# A nanobody against an acidic patch of Protease I

An exposed patch rich in carboxylates is an awkward place to bind, because water already satisfies its polar groups and a binder must replace whatever hydration it strips away. The site considered here, on Protease I from Pseudomonadota, posed that problem with a mix of acidic side chains, open loop backbone and a little hydrocarbon surface.

Target sequence: MADLSTRRVLILATNQFEESELFKPRQALLDAGAEVELASIDTDPIQGVVHDEEDGEQITPDMTLDEVDTHRYHALVIPGGVANPDTMRLQKRAIAIVREFMEEGKTVASICHGPWLLVEADVVKGKRMTSWPSVRTDLRNAGAEVVDEEVVVDGNLITSRNPDDLPAFNDALLKALDKVPEAA

Starting nanobody (VHH): QVQLQESGGGLVQAGGSLRLSCAASERISNFLAIGWFRQGPGKEREFAAAIRLAVGKTYYADSVKGRFTISRDNDKNTVYLQMNSLKPDDTAVYYCAAQERGVGKFGLKPEQYHYWGQGTQVTVSS

The predicted pose of the binder on its target:
């Protein structure tokens, strides 16, 4: 079992996030001992959905996007939903955070429509990845090698398609964080 | 089961200083915020100071700004309140409280805090 007690993970999400794609990775990381923090557009509670409906759980962000210091984190997790990444990709600070993680080679895990942020950040050229089916043309047009697999790991980038892929997604995320050196 | 335990209260002359400690039974990074509230004689419980633990941002009531400093030691699971230039009006029972992560809206009102200590008495004599 991985011991991630020295790891710190950032989640980016806003309203209408797919409930399981935030809560299940978050819980898996917490169970492994990691610190997990949520950044959003503001600090008001954000509404989860199940299949893009308003009957999911809410969660309160720990900080705003402007309050994020990327140097504090070993990994970035981008959950899906439709409206969540559609709104988040418009936030210049969110896109800057994505670029900073990708430029430094730190773990980035994104699922479902979450890869829209990677497209917006222009960081997918030459990457092997997956997503929700409707996003795959966007990824391909942005220069990615797109496949239909439950999890794809290409260096620091971990991607998956939908909630059914969460066990594989979480396993890959935990393994990636277990390999990160503790000392800088 | 979260437990918060205050210490450091006591009797002090006006102009003096005290340092309160709030020891948590778990990592303080598990909370959204930890704050100090106080209840003076014949008064309602009021906000004094708070810290948002993810970012370290601090908040103070106007009545204590410049005199009180909230800080933390993650390794000891402890939040401190350094109280300087104490006045008789600072006489109160001081409560440590924690706001649970992920639940409700961040704020500085007692109703937003989920866990409370037993309180420690601070008495400032003239």
């Amino acid at each position: 079992m991985a011991d991630l007690s020295t790891r710190r993970v950032l989640i980016l999400a806003t309203n209408q996030f797919e409930e399981s794609e935030l809560f299940k990775p978050r819980q898996a990381l917490l169970d492994a001992g990691a610190e997990v923090e949520l950044a959003s557009i503001d600090t008001d509670p954000i509404q989860g959905v199940v299949h893009d409906e308003e009957d999911g759980e809410q969660i309160t962000p720990d900080m705003t996007l402007d309050e994020v210091d990327t140097h504090r984190y070993h990994a970035l997790v981008i959950p899906g939903g439709v409206a969540n990444p559609d709104t988040m990709r418009l936030q210049k600070r969110a896109i800057a955070i994505v670029r900073e993680f990708m430029e430094e080679g730190k773990t980035v895990a994104s699922i479902c429509h979450g890869p829209w942020l990677l497209v917006e950040a222009d960081v997918v050229k030459g990457k092997r990845m997956t997503s929700w089916p409707s996003v795959r043309t966007d990824l391909r047009n942005a220069g990615a090698e797109v496949v239909d697999e439950e999890v794809v790991v290409d260096g620091n980038l971990i991607t998956s398609r939908n909630p059914d892929d969460l066990p594989a997604f979480n396993d890959a995320l935990l393994k990636a964080l277990d390999k990160v050196p503790e000392a800088a | 089961q979260v437990q918060l335990q205050e210490s450091g209260g006591g009797l002090v002359q006006a102009g003096g200083s005290l340092r309160l400690s709030c020891a948590a039974s778990e990592r303080i990074s598990n909370f959204l915020a930890i704050g100090w509230f106080r209840q003076g004689p014949g008064k309602e419980r009021e906000f004094a100071a708070a810290i948002r633990l993810a970012v370290g941002k601090t908040y103070y009531a106007d009545s204590v700004k410049g005199r009180f400093t909230i800080s933390r030691d993650n390794d000891k699971n402890t939040v401190y309140l350094q109280m300087n230039s104490l006045k008789p009006d600072d006489t109160a029972v001081y409560y440590c409280a924690a706001q649970e992560r992920g639940v409700g809206k961040f704020g500085l009102k007692p109703e937003q805090y989920h866990y409370w200590g037993q309180g420690t008495q601070v008495t400032v004599s003239s």

Residues are numbered sequentially along each chain, rather than by an antibody scheme. All structures and effects on binding were computed from predicted interfaces, not measured.

In the starting model, the binder's Arg27, Arg52, Arg101 and Lys105 formed salt bridges with the target's Glu35, Glu67, Asp62 and Asp44, respectively. The binder's Gly102 and Gly104 used their backbones to hydrogen bond with target Thr60. Each variant was made from, and compared with, the best design so far, called the template.

## Nonpolar side chains in CDR2 and CDR3

V55A, in CDR2, performed about as well as the template in silico. The binder's valine had rested against target Met63, whereas alanine lay against Glu67, and neighbouring binder Ala54 gained packing on target Asp62. These small changes may have offset one another. Valine was retained.

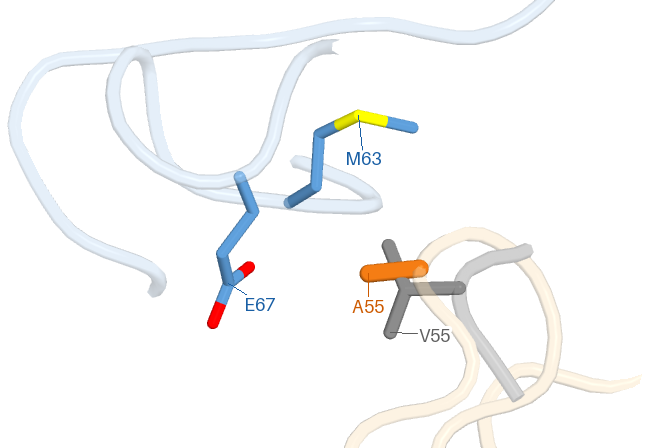
V55A beside target Met63 and Glu67, with the old side chain gray, the new one orange and target residues blue. Throughout, dashed lines are the polar contacts of just the one model drawn; the description keeps to bonds found in a majority of the models.

With V103I, in CDR3, the variant outperformed the template in silico and took its place. Isoleucine adds one carbon to valine, but both merely grazed target Thr60, so the contacts did not explain the gain.

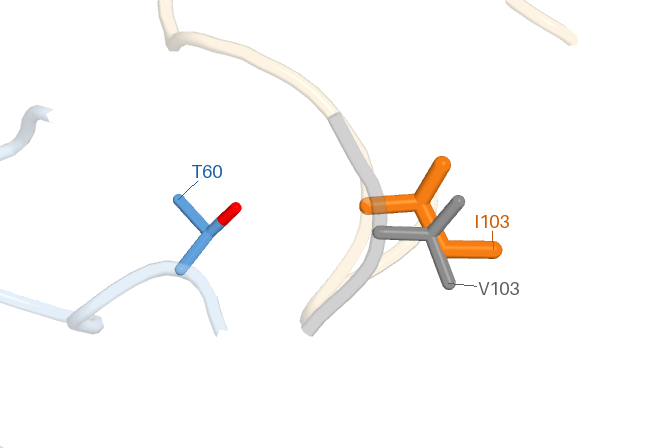
V103I near target Thr60.

## The CDR3 lysine and the CDR1 leucine

K105P/P110E, both in CDR3, underperformed heavily in silico. The binder's Lys105 had paired with target Asp44 and leaned on Pro45, while binder Pro110 had no stable contact. The variant could not be placed confidently on the target. Proline removes the charge and constrains the backbone, a plausible cause, although the two edits were not separated.

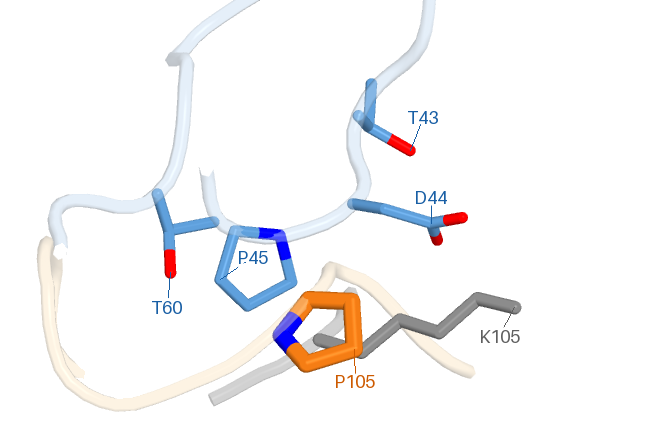
K105P laid onto the template's pose, with target Thr43, Asp44, Pro45 and Thr60.

L32K/L108V also underperformed by a wide margin in silico, leaving no reliable pose. The binder's Leu32, in CDR1, had lightly touched target Thr60, Pro61 and Asp62, and its Leu108, in CDR3, had made no lasting contact. This pair alone could not show which edit mattered.

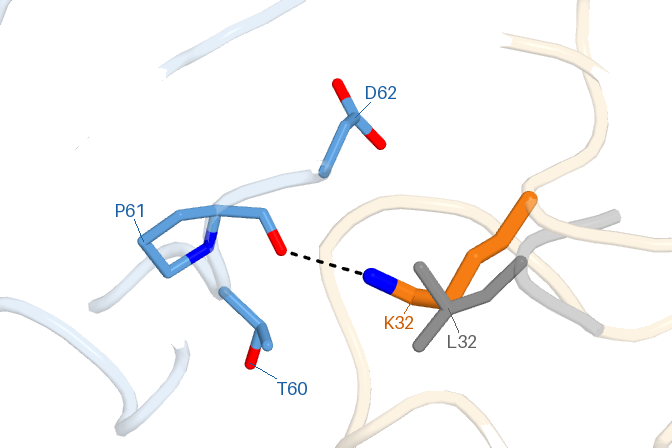
L32K near target Thr60, Pro61 and Asp62.

L32K by itself greatly underperformed the template in silico. It too lacked a reliable pose, so the lysine was sufficient for a large loss. A positive charge near target Asp62 looks attractive, but lysine is costly to dehydrate and may have found no suitable partner in the leucine's space.

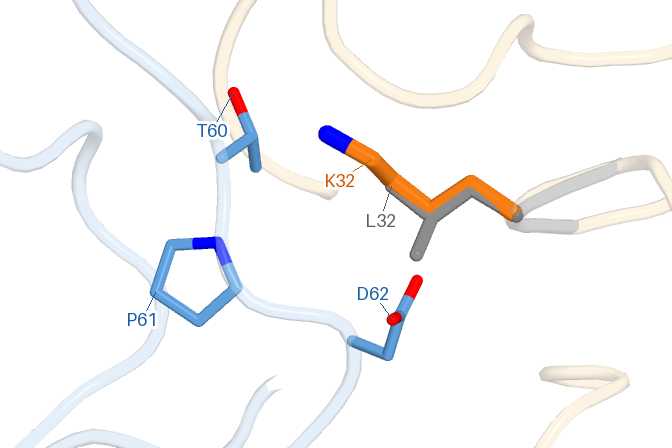
L32K laid onto the template's pose, with target Thr60, Pro61 and Asp62.

## Charges in CDR1 and CDR3

R27S/E100Q outperformed the template in silico, and both edits were carried forward. In CDR1, serine gave up the arginine's salt bridge with target Glu35 and made no steady contact instead. In CDR3, neither glutamate nor glutamine at position 100 engaged the target. Removing a negative charge near an acidic surface may have helped, but neither edit can be credited alone. The Glu35 bridge was dispensable in this combination.

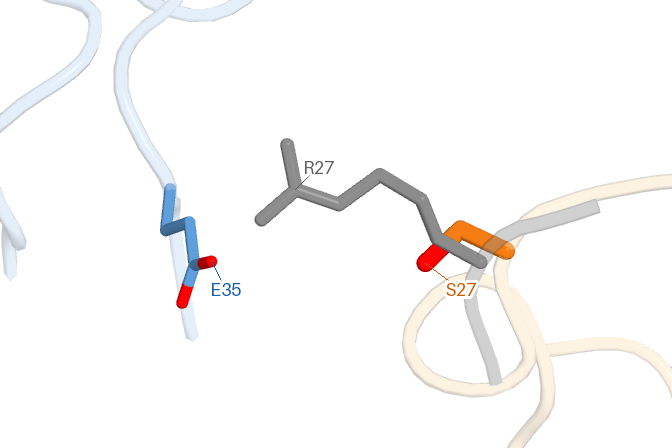
R27S near target Glu35.

## Around the target's Thr60 to Asp62 stretch

For L32R/G104S, the result was severe underperformance in silico. The template's Leu32 had brushed this stretch, and its Gly104 backbone had hydrogen bonded to target Thr60, but the variant's position was uncertain. Either the bulky new charge or the side chain added to glycine could have been responsible.

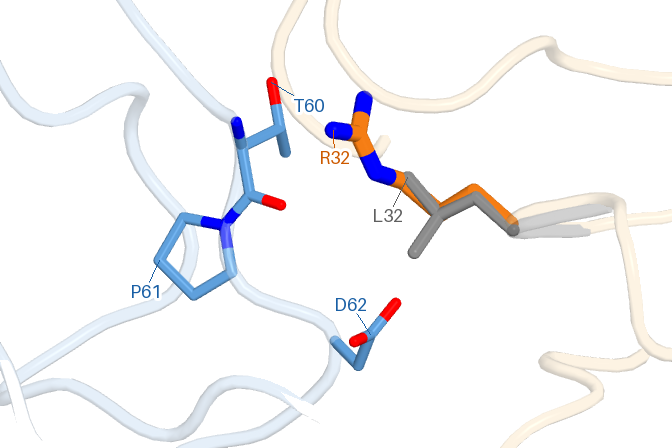
L32R laid onto the template's pose, with target Thr60, Pro61 and Asp62.

G104T underperformed markedly in silico. Yet threonine kept the backbone hydrogen bond to target Thr60, and binder Ile103 gained both a backbone bond to Thr60 and packing on target Gln58. The contacts therefore did not account for the loss. Glycine can adopt backbone angles that other residues resist, and the loop may have depended on this.

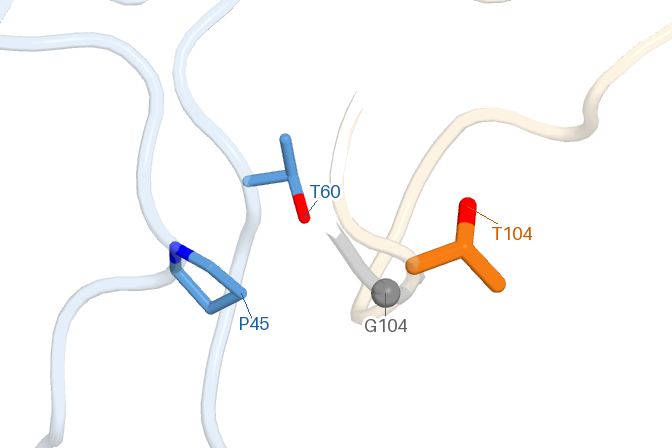
G104T beside target Pro45 and Thr60.

R52E/G102P fell far short of the template in silico, and its pose could not be trusted. In CDR2, Arg52 had bonded to the backbone of target Asp62 and paired with Glu67, which a glutamate would be expected to repel. In CDR3, Gly102 had bonded backbone to backbone with target Thr60, and proline is rigid and lacks an amide hydrogen. Either edit could explain the result.

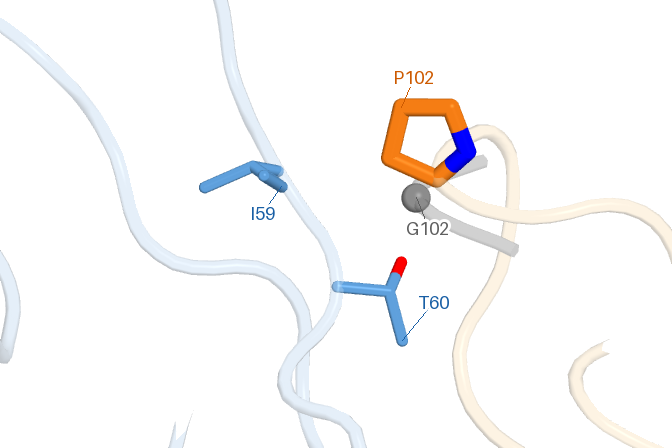
G102P laid onto the template's pose, with target Ile59 and Thr60.

V55L/R101Q was another strong underperformer in silico. The template's Val55 had packed against target Met63 and Glu67. Its Arg101 had bonded to the backbone of target Val36 and paired with Asp62, despite lying near the like charge of target Arg26. No dependable pose emerged for the variant. Glutamine is shorter than arginine and cannot form a salt bridge, though crowding by the leucine could also have contributed.

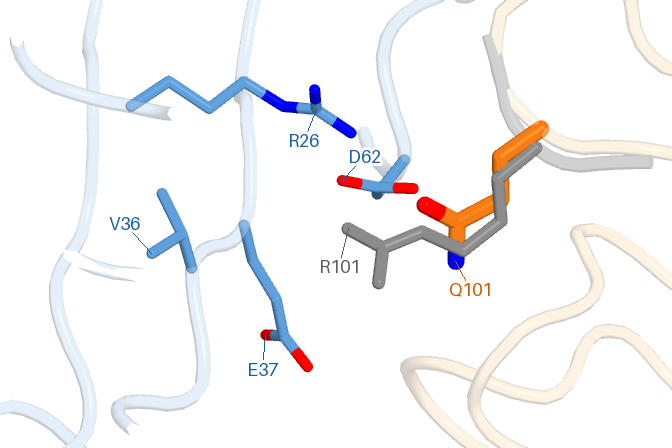
R101Q laid onto the template's pose, with target Arg26, Val36, Glu37 and Asp62.

Q99E, in CDR3, underperformed in silico. Neither side chain made a steady contact with the target. Repulsion from the acidic surface at a distance was one possible reason, and a change in the loop's shape was another.

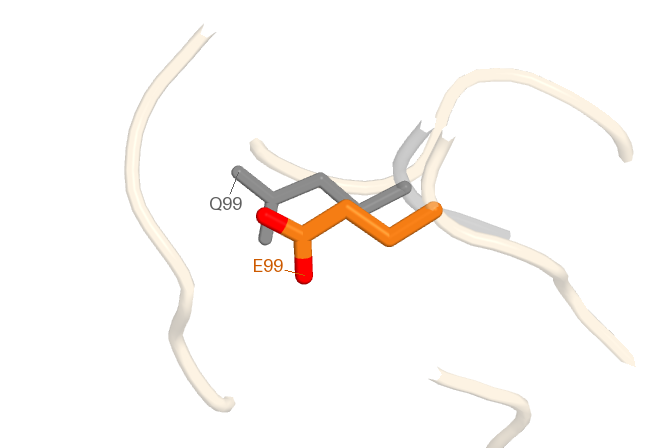
Q99E, with no target residue close enough to be drawn.

The template far outperformed R101I/G102Q in silico. Isoleucine could not reproduce the arginine's polar bonds to target Val36 and Asp62, and glutamine added bulk where glycine had met the Thr60 backbone. The variant had no convincing pose, and each edit's share remained unknown.

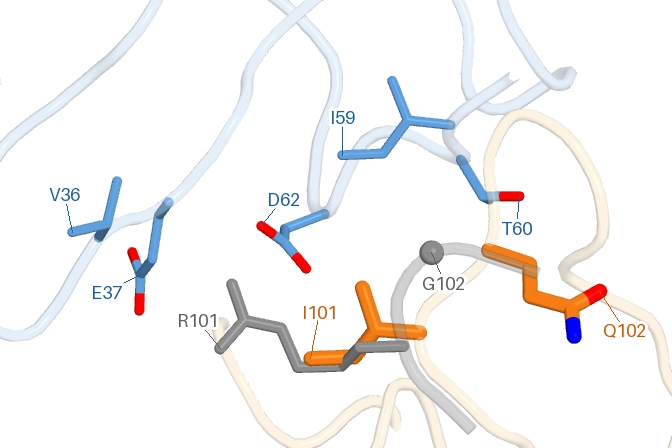
R101I/G102Q laid onto the template's pose, with target Val36, Glu37, Ile59, Thr60 and Asp62.

L32Q underperformed in silico, though less drastically than lysine had. Glutamine still skimmed target Thr60 and Pro61 but lost the leucine's light touch on Asp62. Since even a neutral polar group fared worse, the position seemed to prefer hydrocarbon.

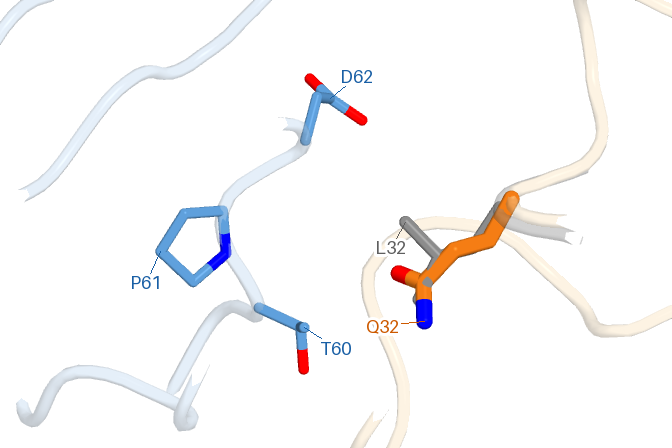
L32Q near target Thr60, Pro61 and Asp62.

G102L, on its own, underperformed sharply in silico. Where the binder's glycine had bonded to the target's Thr60 backbone, leucine left the whole pose in doubt. Together with the proline and glutamine variants, this suggested that the close approach of the two backbones left little room for a side chain.

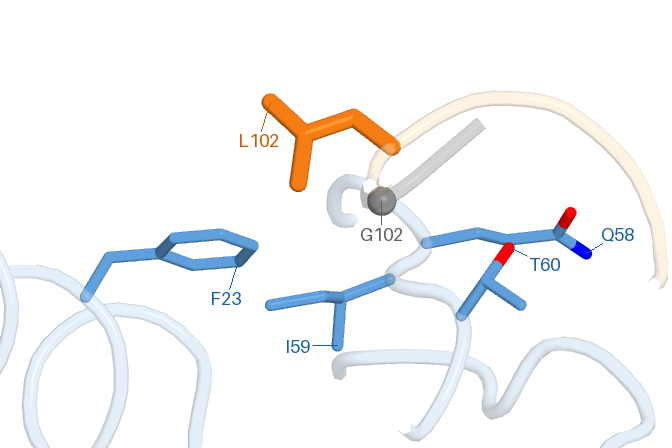
G102L laid onto the template's pose, with target Phe23, Gln58, Ile59 and Thr60.

## The surfaces beside Asp62 and Thr60

A54I, in CDR2, outperformed the template in silico and was adopted. Alanine had only skimmed target Glu37, Asp62, Met63 and Arg72, whereas isoleucine packed against Glu37 and Asp62. Binder Leu32 also settled onto Asp62, and binder Arg101 no longer sat close to target Arg26. Acidic side chains have methylene groups as well as carboxylates, and the larger residue probably made use of that surface.

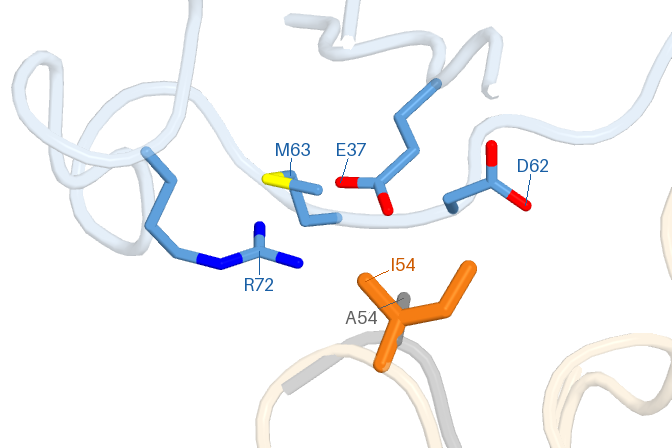
A54I among target Glu37, Asp62, Met63 and Arg72.

G104F underperformed substantially in silico. As with threonine, the backbone bond to target Thr60 survived, and binder Ile103 gained contacts with Gln58 and Thr60. Binder Lys105 also packed on target Pro45, but binder Leu32 lost its packing on Asp62. Similar losses with such different side chains pointed to a need for glycine itself.

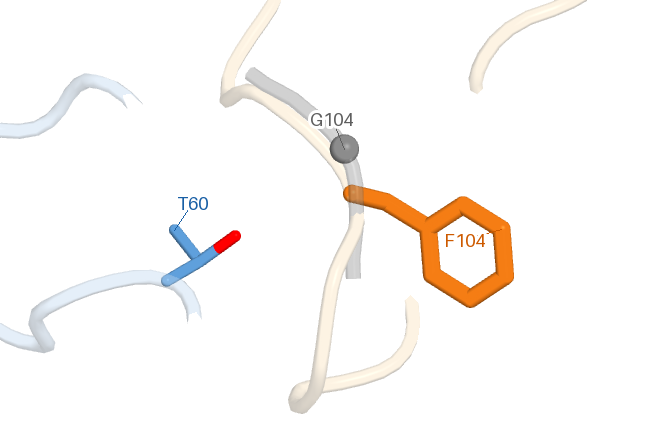
G104F beside target Thr60.

L32R, this time alone, greatly underperformed the template in silico. Arginine traded the leucine's packing on target Asp62 for a hydrogen bond to the Thr43 backbone, and binder Lys105 lost its salt bridge with target Asp44. The new bond apparently did not repay those losses, in keeping with the other polar residues tried here.

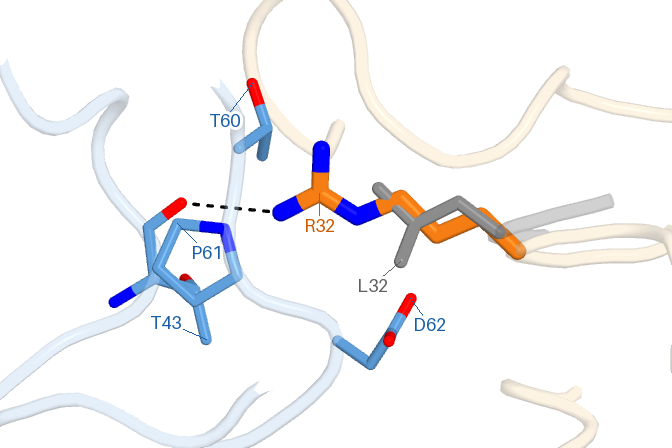
L32R among target Thr43, Thr60, Pro61 and Asp62.

## What the target wants from a binder

The best design carried R27S/A54I/E100Q/V103I. It far outperformed the starting nanobody in silico, and its interface was predicted with confidence.

Final sequence: QVQLQESGGGLVQAGGSLRLSCAASESISNFLAIGWFRQGPGKEREFAAAIRLIVGKTYYADSVKGRFTISRDNDKNTVYLQMNSLKPDDTAVYYCAAQQRGIGKFGLKPEQYHYWGQGTQVTVSS

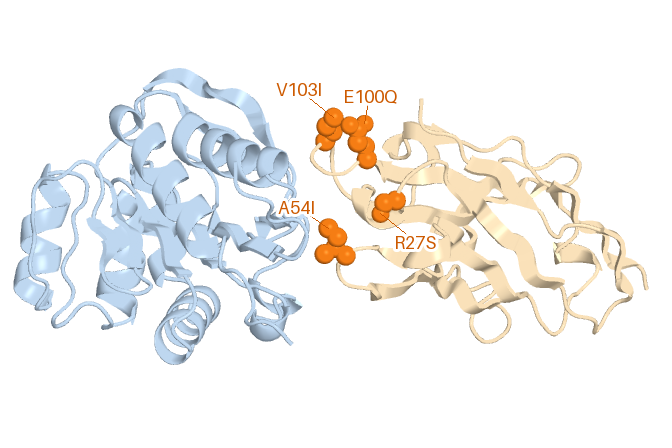
The final complex, with the target pale blue, the binder pale orange and side chains that differ from the start as orange spheres.

The predictions favored glycine at binder positions 102 and 104, with backbone hydrogen bonds to target Thr60. They favored nonpolar side chains around target Asp62: leucine at 32 and isoleucine at 54, which also covered Glu37. Valine at 55 lay on Met63 and Glu67, though alanine did about as well. Isoleucine was preferred to valine at 103, for no evident reason.

The modelled salt bridges ran from binder Arg52 to Glu67, Arg101 to Asp62 and Lys105 to Asp44. Every variant that replaced one of these binder residues fared much worse, but each carried a second edit, so their individual importance remained an inference.

The predictions argued against side chains at the two glycines, polar or charged residues at 32, and an acid at 99. On this acidic surface, they favored positive charge where it met a well-placed carboxylate, with hydrocarbon packing and backbone hydrogen bonds in between.